Reshaping a nanobody against a plasmid stabilization protein

The surface this nanobody covers is mostly helical, mixing greasy side chains with acidic ones, with a little strand and loop alongside. It belongs to a plasmid stabilization protein from the Rhizobium/Agrobacterium group. Nothing here is measured: structures and outcomes alike are computed predictions.

Target sequence: MERLPVEYRPEAVDDIEQLFSYILETSFDAVTAARFIDRVFERCEKIGDAPFGGVSRDDLGPGIRSVPFERKAVILYAVRDRTVWITNIFSGRRDYATLLRQTPTDE

Starting nanobody: QLQLVESGGGLVQAGGSMRLSCAASGTDSILSIGWHRQAPGKQRELVAKILYGITVYDDSVKGRFTISRDNTKNTVYLQMNSLKVEDTAVYYCAAKLLDDANKIYWGQGTQVTVSS

Here is the predicted structure of the unmutated complex.
């Protein structure tokens, strides 16, 4: 299976920064927060190895897919022009589908 | 304490190019650094950012703007090509640090004006 390159939407980078801030605040440990960021990027890059292995989430937007990440989080992405675009990283028990429907989707 | 100083703004004709610089001093470990802009009557918006070596761009500037960082000078650049009138705004350097990621450090801004 041919690997696709992985790119990041600004929204995904903002999500990563917010998660970093949350972990830093709750753990009081920048090393713990930095290791989390490393694991996020590692998982995102692996989506490129199997771009169509995620669960289809057309309810969140055309071509949106998801993969799980560490028990209670999900990574959202889309495949466009032979590229994996990471769109969001959501962590927690909140209804992320409702939150995403309140935001206009890029086309 | 991190301080950010922008330079390089000014007046340019549409289709032209300009490079902004942001000198970072205070020597702390940076989580992310980049550029935002605020046009008259609009909210401040992301233009480009570097996080852990990953660059991201707003869709309106992708392909025309390039963000880069010179670690030896602790300076971040925004190369702006094919400028349009709608790029007219005050451009702000912004950064977050690894040990205080809830605080955003802002520069004072530099005006970029694109005339048609």

Residues are numbered sequentially along each chain, not by an antibody scheme. Each round edits the baseline, the best nanobody so far, and edits carry forward only if that round improves on it.

1. Problem: The binder's K49 and K96 form salt bridges with target E17, and its N102 hydrogen-bonds to target E25. Does it attach better after K49H, K96T and N102K? Solution: No, it is predicted to attach far less well. No reliable pose emerges. Losing both salt bridges is a plausible cause, though the edits are not tested separately here.

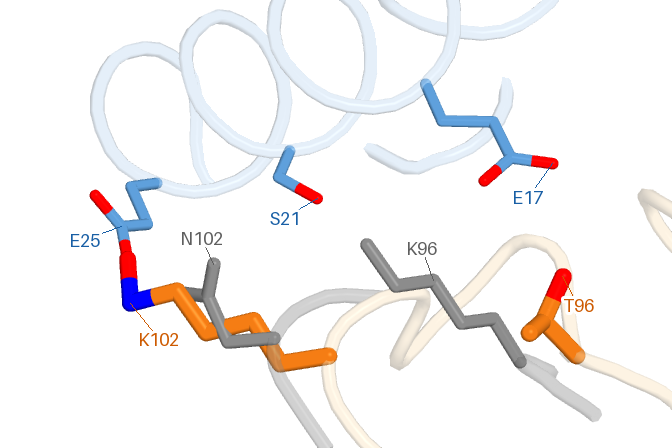
N102K and K96T near target E17, S21 and E25, with old side chains gray, new ones orange and target residues blue. In every panel, a dashed line is a polar contact in that particular model; only those that persist from model to model count as bonds in the text.

2. Problem: K49N replaces a CDR2 lysine that lies against target E17 and pairs with its charge. Is this a downgrade? Solution: Yes, a predicted downgrade. N49 hydrogen-bonds to E17, but a neutral amide probably cannot make up for the lost charge.

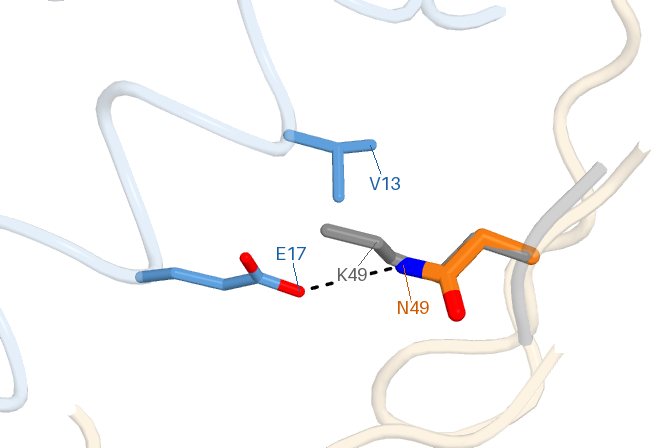
K49N with target V13 and E17.

3. Problem: In CDR1, L31 rests against target F20. Would L31Y change binding? Solution: Yes, modelled binding is far weaker. The complex has no dependable pose, perhaps because the larger tyrosine does not fit beside F20.

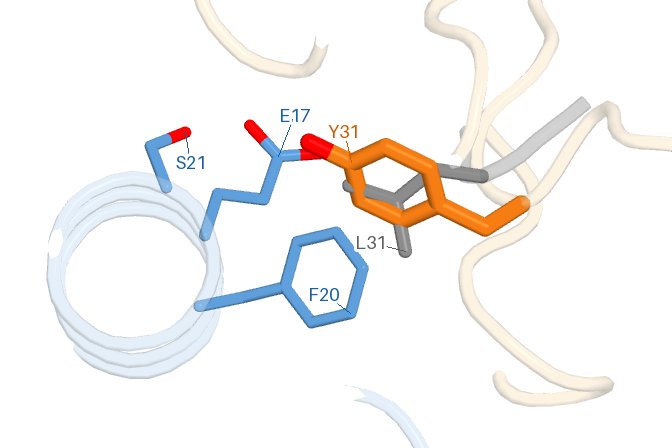
L31Y with target E17, F20 and S21.

4. Problem: Binder S29 has no stable contact, I54 touches target Y8 and F41, and L98 touches target F20. How does a variant with S29P, I54V and L98V rank? Solution: About level with the baseline in predicted binding. Both valines keep those partners, which may explain the tolerance, although binder Y52 loses target I37.

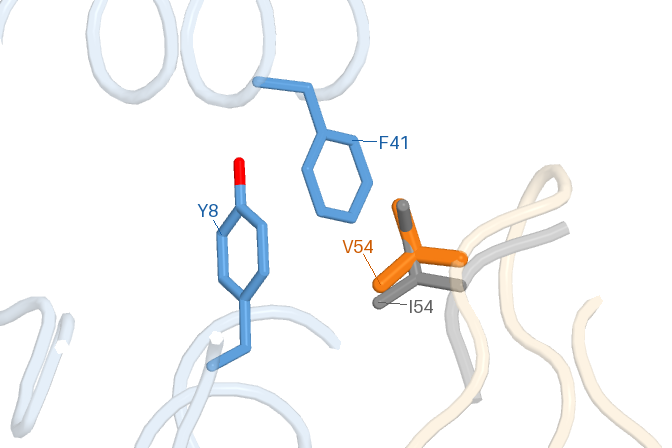
I54V with target Y8 and F41.

5. Problem: In CDR3, A101 touches target F20 and S21, with a backbone hydrogen bond to S21. Can we make A101N without losing binding? Solution: No, binding is expected to drop. N101 touches and hydrogen-bonds to S21 but loses F20, suggesting that the nonpolar contact matters.

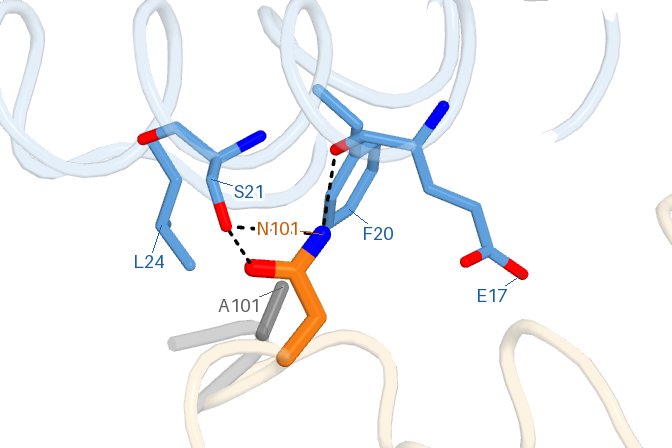
A101N with target E17, F20, S21 and L24.

6. Problem: A101P replaces the same alanine beside target F20 and S21. Might it bind more poorly? Solution: No, it is predicted to bind better, and becomes the baseline. P101 gives up the backbone hydrogen bond but keeps both partners and adds target L24. Its ring probably suits this greasy patch and may stiffen the loop.

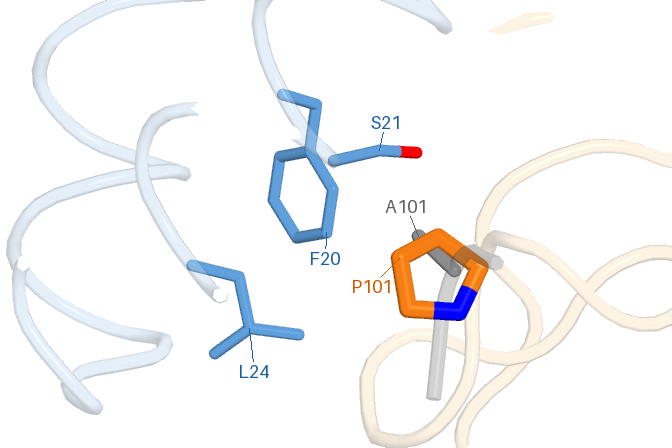
A101P with target F20, S21 and L24.

7. Problem: Binder L98 leans on target F20. Does L98V alone improve attachment? Solution: No, predicted attachment is about as before. V98 still reaches F20, so a shorter nonpolar side chain seems sufficient.

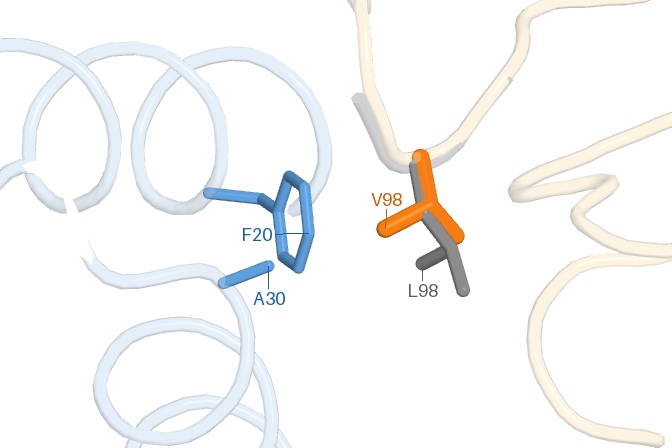
L98V with target F20 and A30.

8. Problem: In CDR2, I54 lies against target Y8 and F41. Is I54V alone a downgrade? Solution: No, it is essentially a lateral move in the prediction. Valine touches both rings, so the missing methyl group apparently contributes little.

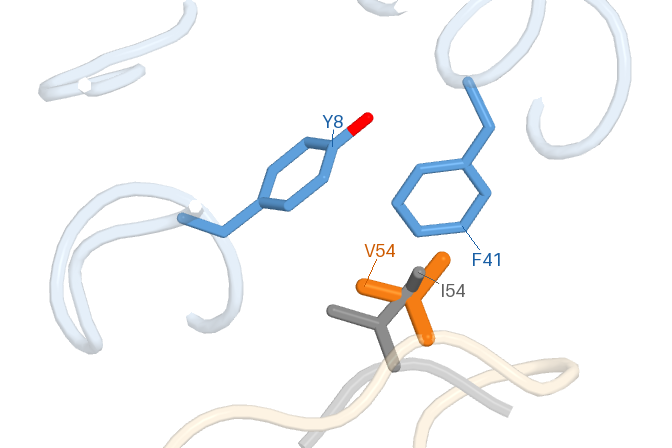
I54V beside target Y8 and F41.

9. Problem: I54L moves the branch point of that same side chain on target Y8 and F41. Would binding differ? Solution: Yes, it is predicted to be weaker. L54 keeps both contacts, but binder V56 loses target Y8. Leucine's shape may disturb the neighboring fit.

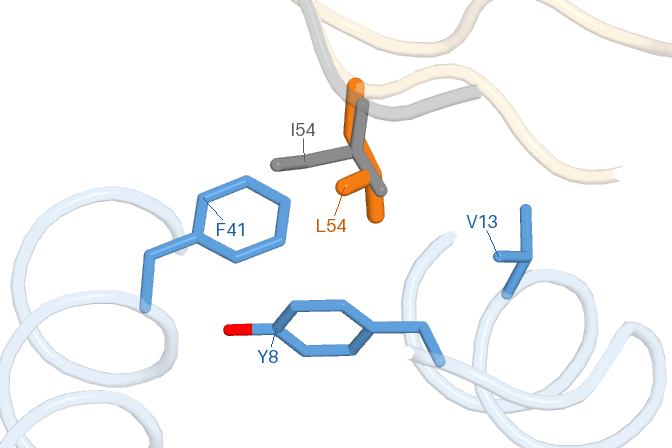
I54L with target Y8, V13 and F41.

10. Problem: In CDR1, S32 hydrogen-bonds to target E17. Where does S32T rank? Solution: Far below the baseline in computed binding. T32 touches E17 without the hydrogen bond. Binder K49 shifts its packing from E17 to target V13, and binder V56 loses target Y8. The added methyl probably crowds a precise polar arrangement.

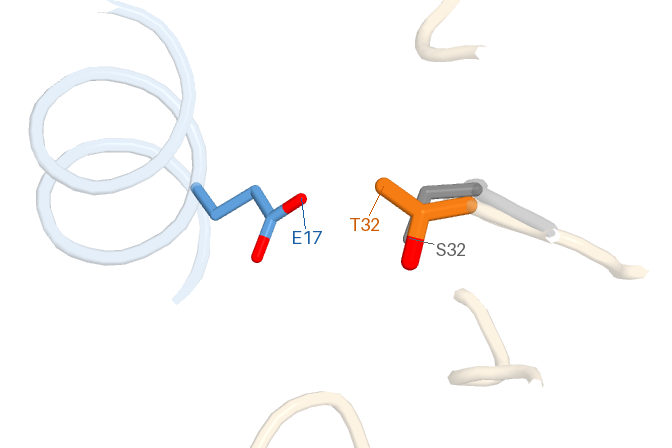
S32T with target E17.

11. Problem: S32G removes the serine side chain that bonds to target E17. Can we make it without sacrificing binding? Solution: No, predicted binding falls sharply. The binder cannot be placed with confidence. Together with the threonine result, this suggests that a well-positioned hydroxyl matters here.

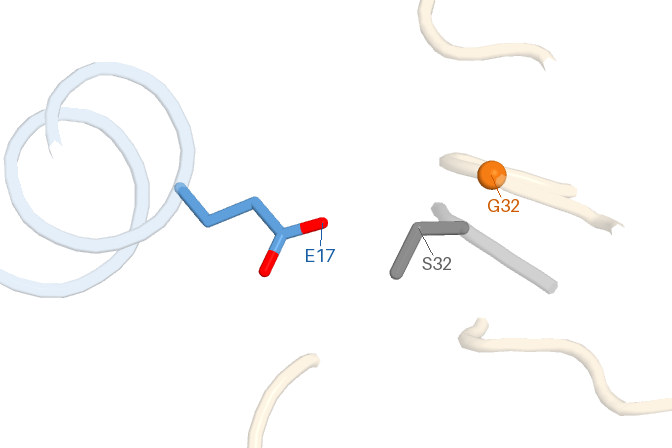
S32G with target E17.

12. Problem: Binder S29 has no lasting partner, V56 touches target Y8, P10 and V13, and L98 touches target F20. Might S29P, V56A and L98W together weaken binding? Solution: No, better binding is expected, and all three enter the baseline. P29 still lacks a steady contact, A56 keeps only P10, and W98 spans target F20, A30 and A34. Binder K49 gains target V13, while Y52 loses target F41 and N102 its hydrogen bond to target E25. Tryptophan's wider reach may outweigh the losses, but no edit can be credited alone.

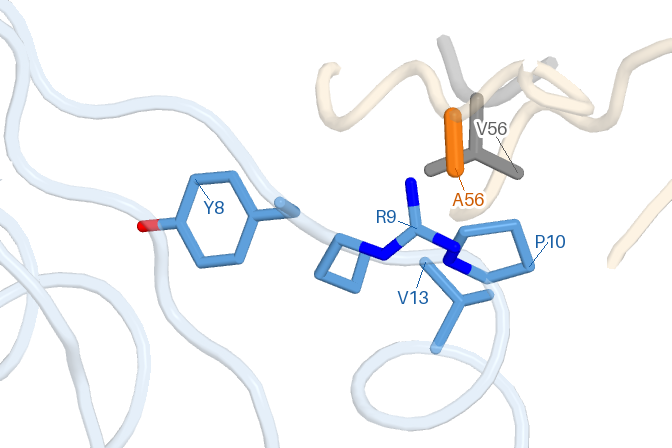
V56A with target Y8, R9, P10 and V13.

13. Problem: In CDR2, A56 now touches only target P10. Does the binder attach better after A56F? Solution: No, modelled attachment is far worse. No trustworthy pose is found. A phenyl ring is probably too bulky for a site that accepts alanine or valine.

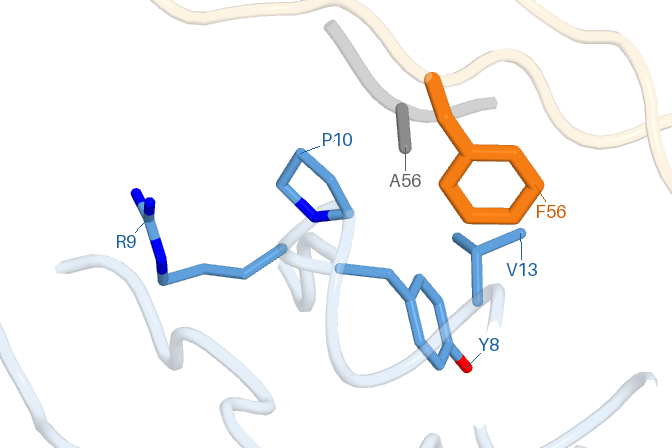
A56F with target Y8, R9, P10 and V13.

14. Problem: In CDR2, Y52 only grazes target I37. Should Y52R count as a downgrade? Solution: No, it is a predicted upgrade and joins the baseline. R52 forms a salt bridge with target D38, and binder L51 gains contact with target F41. Trading a marginal contact for a charge pair likely explains the gain.

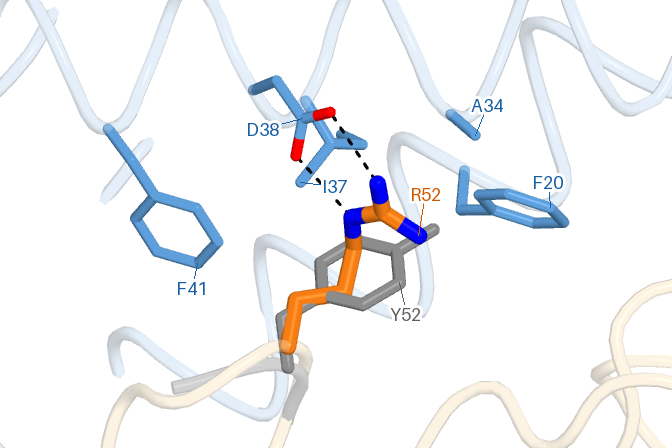
Y52R with target F20, A34, I37, D38 and F41.

15. Problem: Binder G53 and I104 have no consistent contacts, while I54 sits on target Y8 and F41. How does the combination of G53H, I54V and I104T rank? Solution: Roughly level in predicted binding, so the baseline stays. H53 reaches F41, V54 keeps both rings, and T104 finds no stable partner. Binder R52, A56 and N102 gain contacts with target F41, V13 and E25 respectively, but binder L31 and K96 stop packing against target E17. These shifts may cancel.

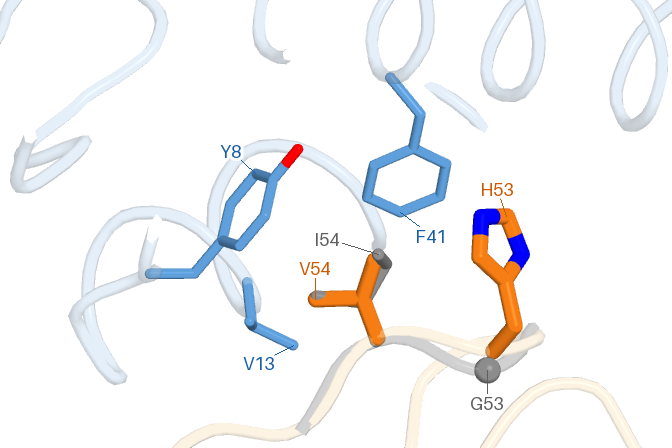
I54V and G53H with target Y8, V13 and F41.

16. Problem: Binder I54 touches target Y8 and F41, W98 covers target F20, A30, V31 and A34, and D99 brushes target L24. Would I54R, W98L and D99M alter binding? Solution: Yes, it is predicted to be stronger, and all three are kept. R54 retains both rings and adds a salt bridge to target E45. L98 touches F20 and A30, and M99 also meets A30. Binder R52, A56 and N102 make the same gains as in the previous round, while L31 loses target E17 and K49 loses target V13. The new charge pair may help, but its share cannot be separated from the CDR3 edits.

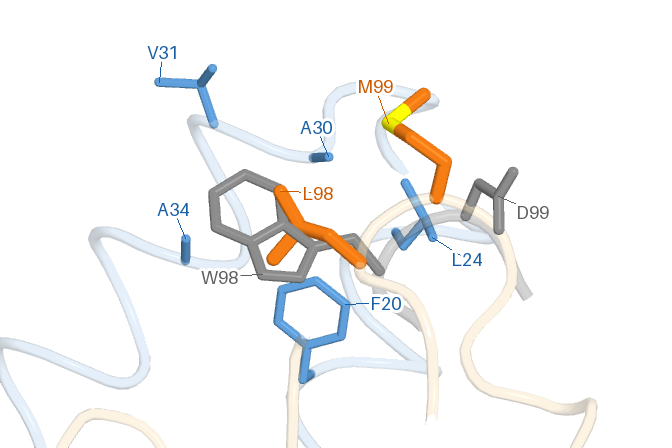
W98L and D99M with target F20, L24, A30, V31 and A34.

The best design comes from round 16. It carries S29P, Y52R, I54R, V56A, D99M and A101P, with position 98 back to leucine. It is predicted to bind far better than the start, with a confidently modelled interface.

Final nanobody: QLQLVESGGGLVQAGGSMRLSCAASGTDPILSIGWHRQAPGKQRELVAKILRGRTAYDDSVKGRFTISRDNTKNTVYLQMNSLKVEDTAVYYCAAKLLMDPNKIYWGQGTQVTVSS

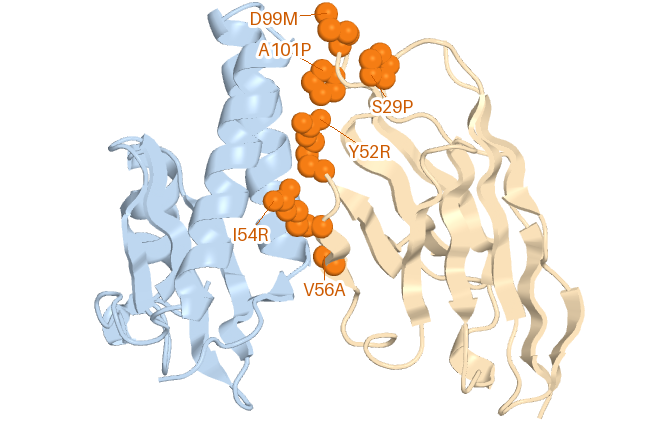
The whole final complex, with the target pale blue, the binder pale orange and side chains that differ from the start as orange spheres.

What does this target want from a binder? The predictions favor positive charges facing its acidic residues. Target E17 appears central, held by binder K49, K96 and the small hydroxyl side chain of S32. Arginine at binder position 52 pairs with target D38, and arginine at 54, tested only alongside other edits, pairs with target E45. The unedited framework adds salt bridges from D59 to target R9 and from K62 to target E7.

Around these charges, the predictions favor well-fitted nonpolar side chains: binder L31, L98 and P101 around target F20, binder L51 against target V13, I16 and F41, and a small residue at 56 over target P10. Position 98 seems tolerant of different hydrophobic sizes. The changes they argue against are neutralizing the lysines that face E17, replacing S32, large aromatics at 31 or 56, leucine at 54 and asparagine at 101.